# Nanobody substitutions against a putative pre-16S rRNA nuclease

The target is a putative pre-16S rRNA nuclease from Actinomycetota, possibly a single domain of the protein. The binding site spans a helix and the edge of a neighboring β-strand.

Target sequence: MTRALGVDLGSKRIGLAVSDRSGTIASPLSVLARSKSRRHDLAEIARIARDEEAEVIVVGLPLSMNGEHGAAAKAAVKEADRLATVVDVPVEMHDERLTTVTADRSMIEADMRAPERRKVVDKVAAAIMLQAWLDSRRARGAS

Starting nanobody, 113 residues: QVQLVESGGGLVQPGRSLRLSCAASGYISSDAPMAWYRQAPGKQRELVASISSSKVTFYADSVKGRFTISRDNGKNTVYLQMNSLKPEDTAVYYCNVDYGNYWGQGTQVTVSS

Backbone model:
């Protein structure tokens, strides 16, 4: 059973999601506004991971649509690498190419207004990414 | 110059396991990620798994839960433990360092009933 914290490293905001203790269902948790200090932002993620009793942290990997590591993906790997030095649990990345598009489409279908949509998009994107990670692990282990 | 030497490939039955190793000789940046790619006949090379210097991992959905990547930074060696192998895992597996800057020659993995 795996309680996981999902992290979507945005340029202005960091979206957070958490799984249930069985590692079955991911839910949006919160959004962190980026500060001027990366060290502070990573410390906040580490504190939340500890408070939620996460056993693994899953960070979105924004690969280019052709699957290559572009500048955003390389920056995300570097930031996840720094996060791994301040937490006591494994850090894993998951392909996030479709999560933002899915969240935007869902919000358009729900007819949400732009300011609240942006806050919801960040943490819903984290939850969709985390859910995909959870599902991928169970499908491999169940088969 | 950097040279990558893969080992551990072979022919196995479905459901069995293999462990790939790749040792890098020469200088590699201390923060270079290491990775495994694979290429099946007639298909494009795809990323299978990667691991950063602080051991942040990534797995393709097709192998998640079955494959485990690890590295020994002291030996500049990356490993891929492949469990519950399926015929679809049949490919040449390539070691990669630093986002495609260095490639090994590849090792064949064949999963056949």
């Amino acid at each position: 059973m795996t309680r996981a914290l999902g992290v979507d490293l945005g340029s202005k905001r960091i979206g957070l999601a958490v799984s249930d203790r069985s590692g079955t269902i991911a839910s949006p948790l919160s959004v962190l506004a980026r500060s001027k200090s990366r060290r502070h932002d990573l410390a906040e993620i580490a504190r939340i991971a500890r408070d939620e009793e996460a056993e693994v942290i899953v960070v979105g990997l924004p690969l280019s649509m052709n699957g290559e590591h572009g500048a955003a993906a390389k920056a995300a790997v570097k930031e996840a690498d720094r996060l791994a030095t301040v937490v006591d649990v494994p850090v894993e990345m998951h392909d996030e190419r479709l999560t933002t598009v899915t969240a935007d489409r869902s919000m358009i279908e729900a007819d949400m207004r732009a300011p609240e949509r942006r806050k919801v998009v960040d943490k819903v994107a984290a939850a969709i990414m985390l859910q995909a990670w959870l599902d991928s692990r169970r499908a491999r282990g169940a088969s | 110059q950097v040279q990558l030497v893969e080992s551990g490939g072979g022919l196995v039955q479905p459901g069995r396991s293999l462990r790939l190793s790749c040792a890098a000789s020469g200088y590699i940046s201390s923060d270079a990620p290491m990775a495994w790619y694979r290429q099946a006949p007639g298909k494009q090379r795809e990323l299978v798994a990667s691991i950063s210097s602080s051991k942040v991992t990534f797995y393709a959905d097709s192998v998640k839960g079955r494959f485990t990547i690890s590295r020994d930074n002291g030996k500049n060696t990356v490993y891929l433990q492949m469990n519950s192998l399926k015929p679809e895992d049949t490919a040449v597996y390539y070691c990669n360092v630093d986002y495609g800057n260095y490639w090994g020659q590849g090792t064949q993995v064949t999963v056949s009933s």

Residues are numbered sequentially along each chain, without an antibody numbering scheme. All structures and outcomes here are computed, and none has been confirmed by experiment.

At the start, the nanobody's CDR2 loop meets the target's helix around Asp81 and its strand from Val91 to Asp95, while CDR3 reaches the target's His69 and Lys74. Each variant is made from, and compared with, the best design so far, called the baseline.

## Phe58Trp

The nanobody's Phe58, in CDR2, rests against the target's Leu61, Met93, His94 and Asp95. What does a larger aromatic ring do here?

It is predicted to weaken binding greatly. No reliable complex emerges, perhaps because tryptophan's fused rings are too bulky for this patch.

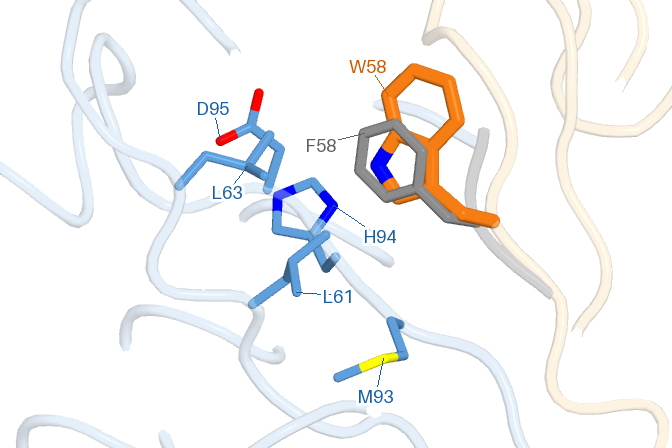
Phe58Trp near the target's Leu61, Met93, His94 and Asp95, with the old side chain gray, the new one orange and target residues blue. Here and below, any dashes link polar atoms that lie close in one sampled model; the text goes by what most predictions agree on, which may be fewer bonds.

## Ser54Lys and Val56Gln

In CDR2, Ser54 hydrogen-bonds to the target's Asp81, and Val56 lies against its Ala80, Val91 and Met93. How do two longer, polar side chains fare?

Computed binding drops sharply, and the nanobody's placement becomes uncertain. Glutamine may suit valine's nonpolar surroundings poorly, but either substitution could be responsible.

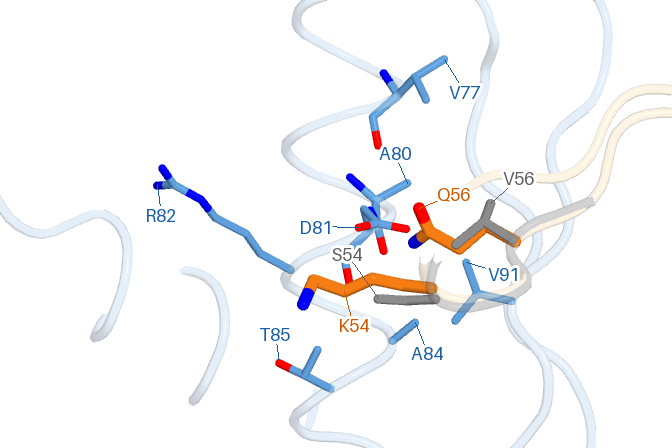
Ser54Lys and Val56Gln laid onto the earlier pose, near the target's Ala80, Asp81, Thr85 and Val91.

## Ser52Leu

Ser52, also in CDR2, touches the target's Asp81 and hydrogen-bonds to it. What happens with leucine?

The variant ranks far worse and has no dependable binding mode. Leucine lacks the hydroxyl and probably crowds the carboxylate with nonpolar bulk.

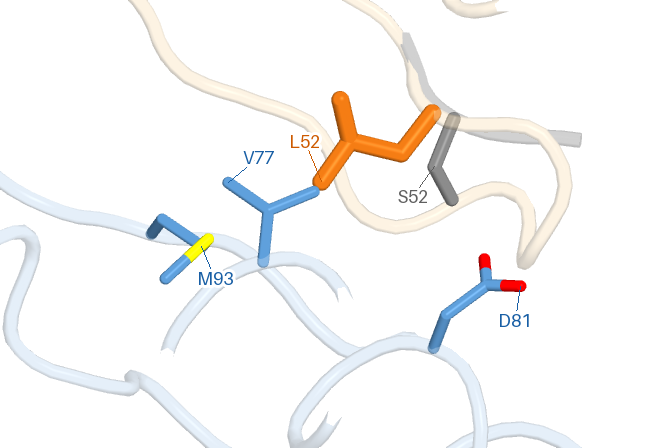
Ser52Leu laid onto the earlier pose, beside the target's Val77, Asp81 and Met93.

## Thr57Tyr and Tyr99Asp

The backbone of Thr57 in CDR2 pairs with that of the target's Val91 and Met93, while Tyr99 in CDR3 leans on the target's His69 and Lys74. What follows from replacing both?

The modelled interaction gets much weaker, with no trustworthy pose. Losing the ring at 99 or adding one at 57 could each explain it.

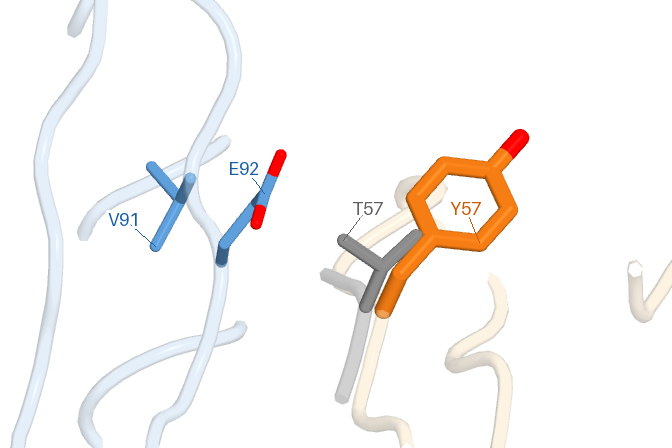
Thr57Tyr beside the target's Val91 and Glu92.

## Phe58Tyr

What does adding a hydroxyl do to Phe58, the ring against the target's Leu61, Met93, His94 and Asp95?

Predicted binding is essentially unchanged, so the starting design remains the baseline. Tyr58 keeps these contacts except His94. A six-membered ring seems to fit where tryptophan does not.

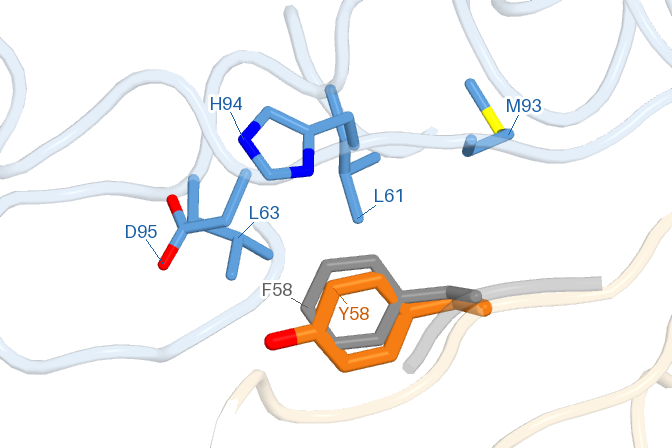
Phe58Tyr among the target's Leu61, Met93, His94 and Asp95.

## Ser53Gly and Val56Ile

Ser53 in CDR2 hydrogen-bonds to the target's Asp81, and Val56 covers its Ala80, Val91 and Met93. What if the first shrinks and the second grows?

The pair is expected to reduce affinity severely, and the complex cannot be placed with confidence. Glycine may loosen the loop, or isoleucine may overfill a snug space.

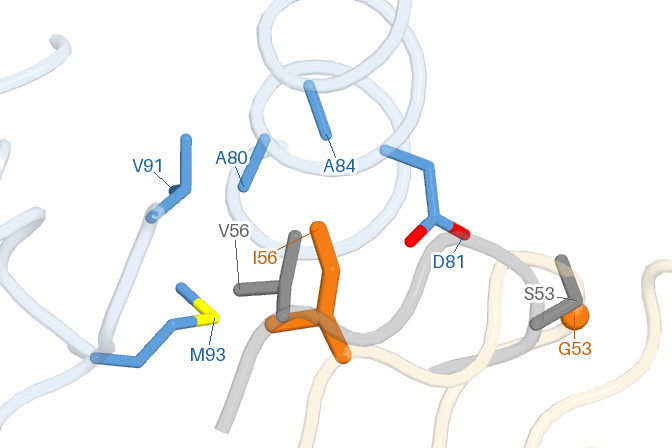
Ser53Gly and Val56Ile near the target's Ala80, Asp81, Val91 and Met93.

## Thr57Arg

Thr57 holds the target's Val91 and Met93 through backbone hydrogen bonds. How does a long, positive side chain affect things?

It is predicted to strengthen binding, and Arg57 enters the baseline. The backbone bonds are the same, so they do not explain the gain. Attraction to the target's nearby Glu92 is plausible, though no salt bridge is seen.

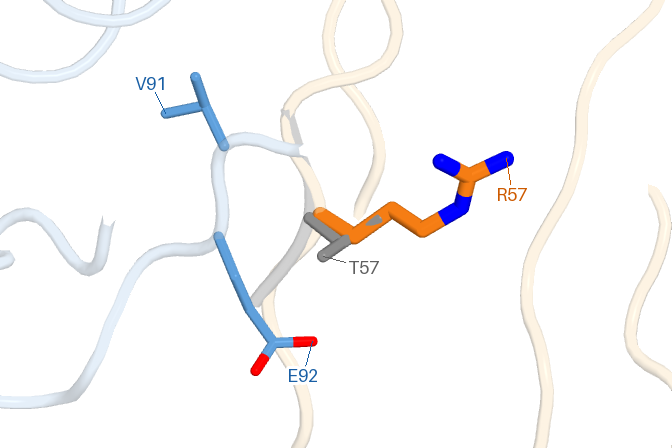
Thr57Arg next to the target's Val91 and Glu92.

## Phe58Trp with Arg57 in place

Phe58 still sits on the target's Leu61, Met93, His94 and Asp95. How does tryptophan fare in this new background?

It again ranks far worse, without a credible pose. The repeat supports a size limit at position 58.

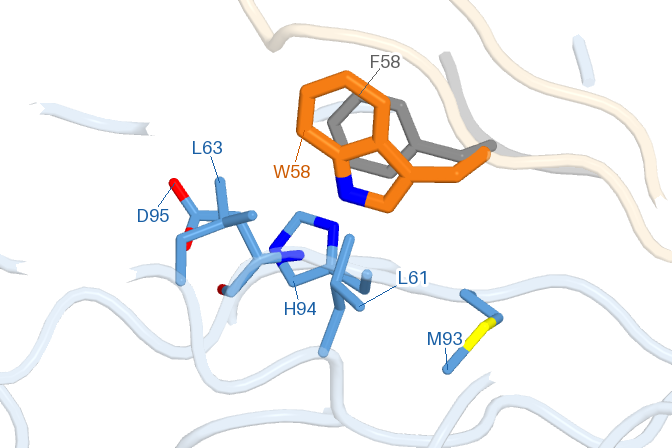
Phe58Trp near the target's Leu61, Met93, His94 and Asp95.

## Pro33Glu and Arg57Thr

Pro33 in CDR1 has no consistent target contact, while Arg57 pairs with the target's Val91 and Met93 backbone. What comes of an acid at 33 and a return to threonine at 57?

Computed binding falls steeply, and no clear pose remains. This is the starting design plus Glu33, so glutamate likely causes the lost pose, perhaps by bringing negative charge toward a site containing the target's Asp81.

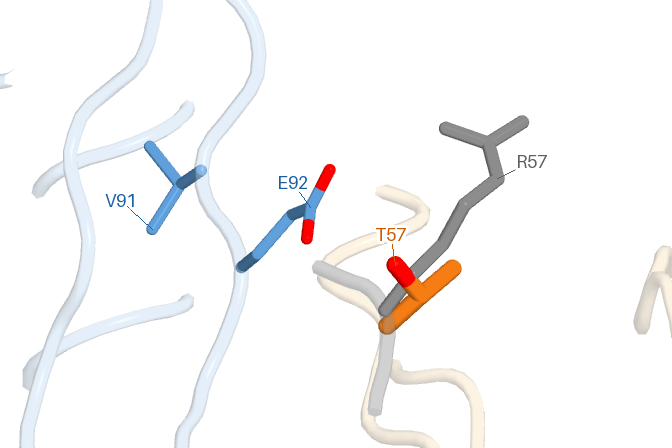
Arg57Thr beside the target's Val91 and Glu92.

## Ser52Pro

What happens when proline replaces Ser52, a hydrogen-bond partner of the target's Asp81?

The modelled interaction gets far weaker and loses its defined orientation. Like leucine, proline has no hydroxyl, and it may also distort the loop.

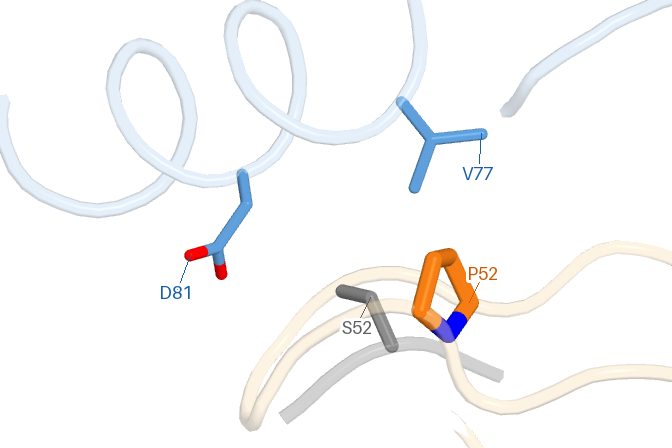
Ser52Pro near the target's Val77 and Asp81.

## Val56Ser

In this baseline, Val56 touches the target's Ala80, Val91, Glu92 and Met93. How does a small polar residue do?

A large loss of affinity is expected, and the docking is unreliable. Valine's methyl groups probably fill a mostly hydrophobic hollow that serine cannot.

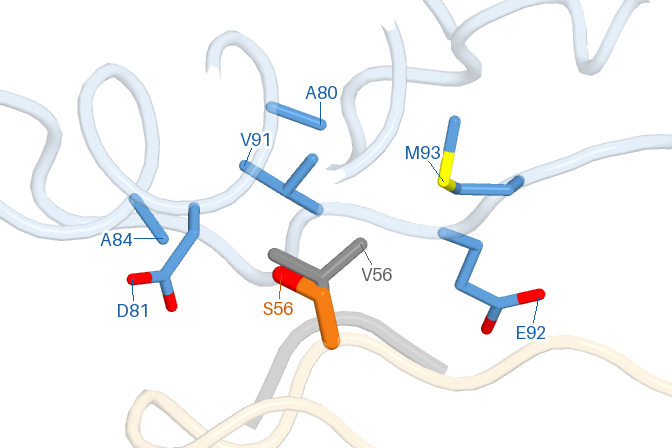
Val56Ser facing the target's Ala80, Val91, Glu92 and Met93.

## Ser54His

Ser54 hydrogen-bonds to the target's Asp81 through both backbone and side chain. What does histidine change?

Computed binding goes up, and His54 joins Arg57 in the baseline. Histidine preserves both kinds of bond and also reaches the target's Thr85. The gain likely comes from covering more helix while still satisfying Asp81.

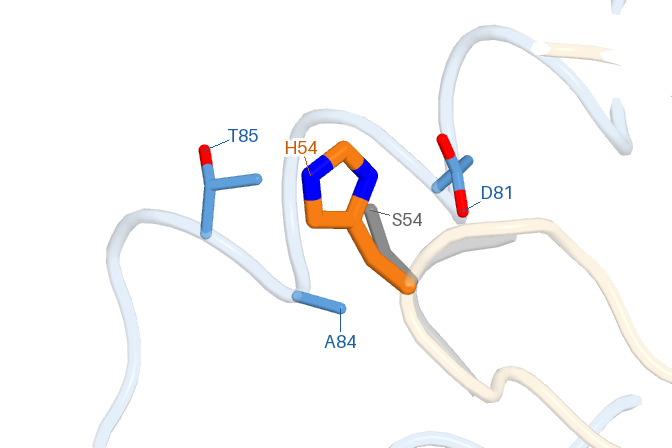
Ser54His beside the target's Asp81, Ala84 and Thr85.

## Ser53Glu and Arg57Leu

Ser53 hydrogen-bonds to the target's Asp81, and Arg57 runs along its Val91 and Met93. What is the effect of glutamate and leucine together?

They are predicted to weaken binding. Glu53 loses the hydrogen bond and puts a like charge near Asp81. Leu57 keeps the backbone pairing, while the nanobody's Val56 trades contact with Glu92 for Asp81. Repulsion and the loss of arginine may both contribute.

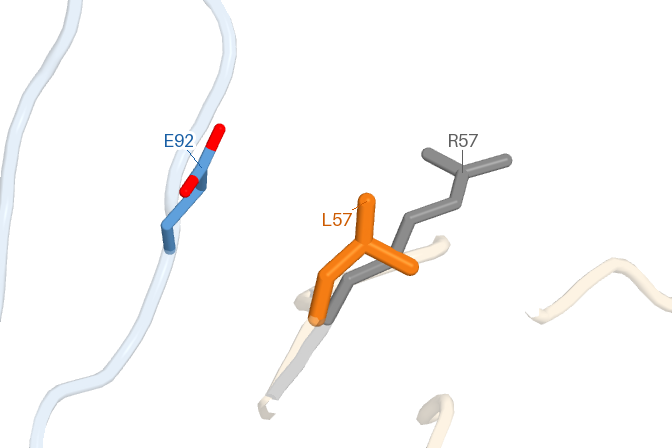
Arg57Leu next to the target's Glu92.

## Ser53Leu

What if leucine alone replaces Ser53, removing its hydroxyl from the target's Asp81?

The variant ranks about the same and is not carried forward. Leu53 bonds to Asp81 through its backbone, which suggests that this hydroxyl is dispensable.

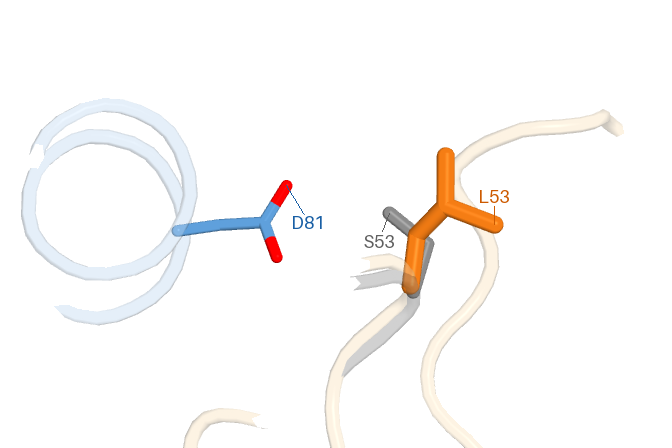
Ser53Leu beside the target's Asp81.

## Tyr99Ser

Tyr99 lies against the target's His69 and Lys74. What happens with a hydroxyl but no ring?

The substitution is expected to reduce affinity greatly. Ser99 touches Lys74 but not His69, and the nanobody's Arg57 loses its backbone bond to Val91. The ring apparently braces this side of the interface.

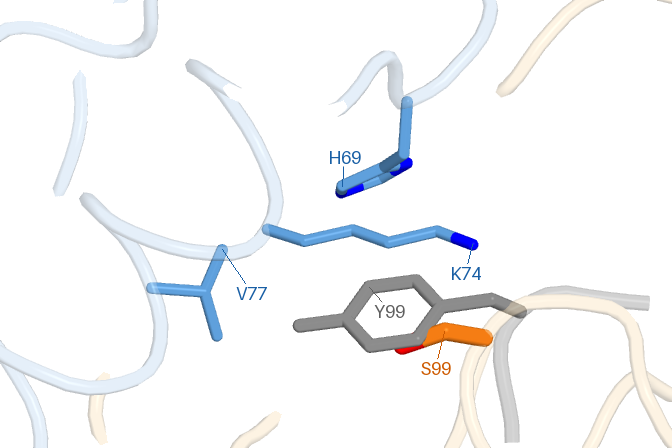
Tyr99Ser near the target's His69, Lys74 and Val77.

## Arg57His

Arg57 pairs its backbone with the target's Val91 and Met93. How does histidine compare?

It ranks far worse, with no settled binding mode. Threonine, arginine and leucine all allow the pairing, whereas both variants with a ring here lose the pose. Rings may fit poorly, although tyrosine was never tried alone.

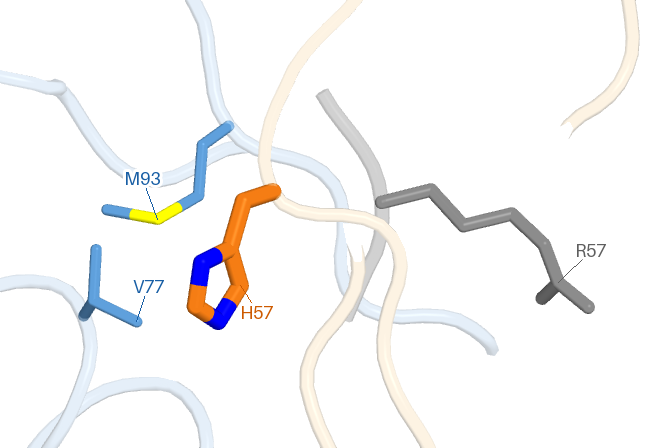
Arg57His laid onto the earlier pose, with the target's Val77 and Met93.

## Ser52Ile and Ser53Gly

Both serines hydrogen-bond to the target's Asp81. What comes of replacing them together?

Computed binding goes down drastically, leaving no convincing complex. This fits the other losses of Ser52, though Gly53 may share the blame.

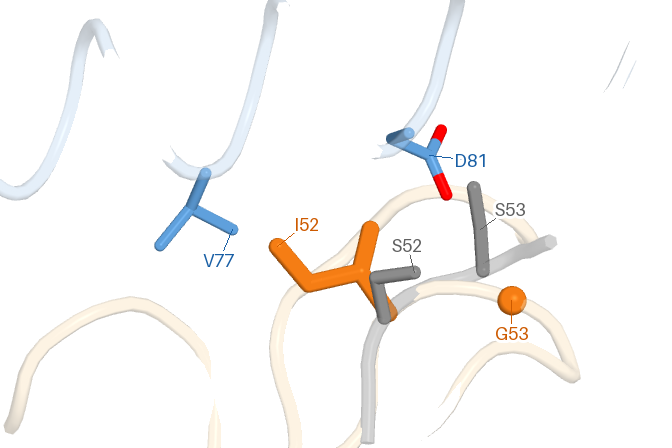
Ser52Ile and Ser53Gly laid onto the earlier pose, near the target's Val77 and Asp81.

## Pro33Leu and Ser53Leu

Pro33 makes no lasting target contact, and Ser53 hydrogen-bonds to the target's Asp81. How does leucine at both positions fare?

The modelled interaction gets stronger, and both substitutions enter the baseline. Leu33 now contacts the target's His69 and Leu53 bonds to Asp81 through its backbone, although the nanobody's Arg57 gives up its bond to Val91. Since Leu53 alone was neutral, the gain probably comes from Leu33's added packing.

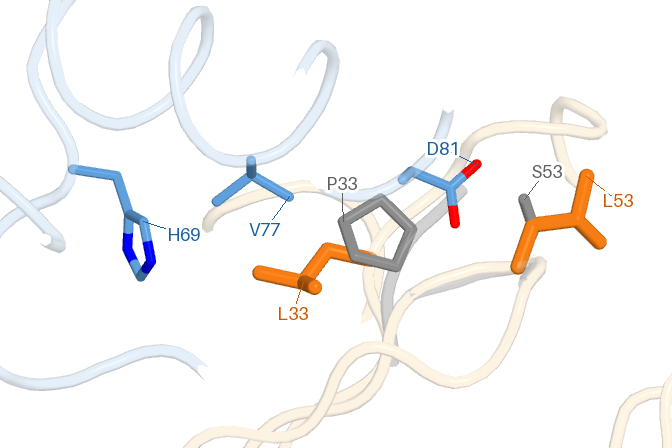
Pro33Leu and Ser53Leu with the target's His69, Val77 and Asp81.

## The design with Pro33Leu, Ser53Leu, Ser54His and Thr57Arg

This last baseline is the best design overall. It ranks far better than the start, and its interface is predicted with confidence.

Final sequence: QVQLVESGGGLVQPGRSLRLSCAASGYISSDALMAWYRQAPGKQRELVASISLHKVRFYADSVKGRFTISRDNGKNTVYLQMNSLKPEDTAVYYCNVDYGNYWGQGTQVTVSS

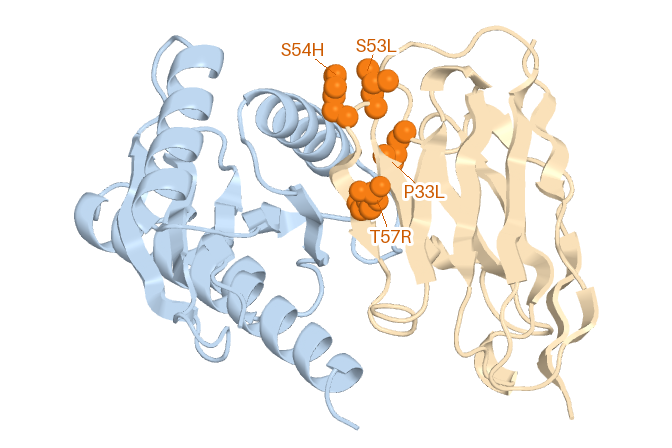
The final complex, with the target pale blue, the nanobody pale orange and side chains that differ from the start as orange spheres.

## What does this target want from a binder?

The predictions favor a CDR2 loop that surrounds the target's Asp81 with hydrogen-bond donors: a small serine at 52, the backbone at 53, and at 54 a histidine that also reaches the target's Thr85. Along the target's strand, they favor a compact hydrophobic valine at 56, arginine at 57 with its backbone paired to the target's Met93, and phenylalanine or tyrosine at 58. Around the target's His69 and Lys74, they favor tyrosine at 99, probably helped by leucine at 33.

They disfavor nonpolar replacements for Ser52, serine at 56 or 99, histidine at 57 and tryptophan at 58. Glutamate at 33 or 53 also looks best avoided, though each was introduced alongside another substitution.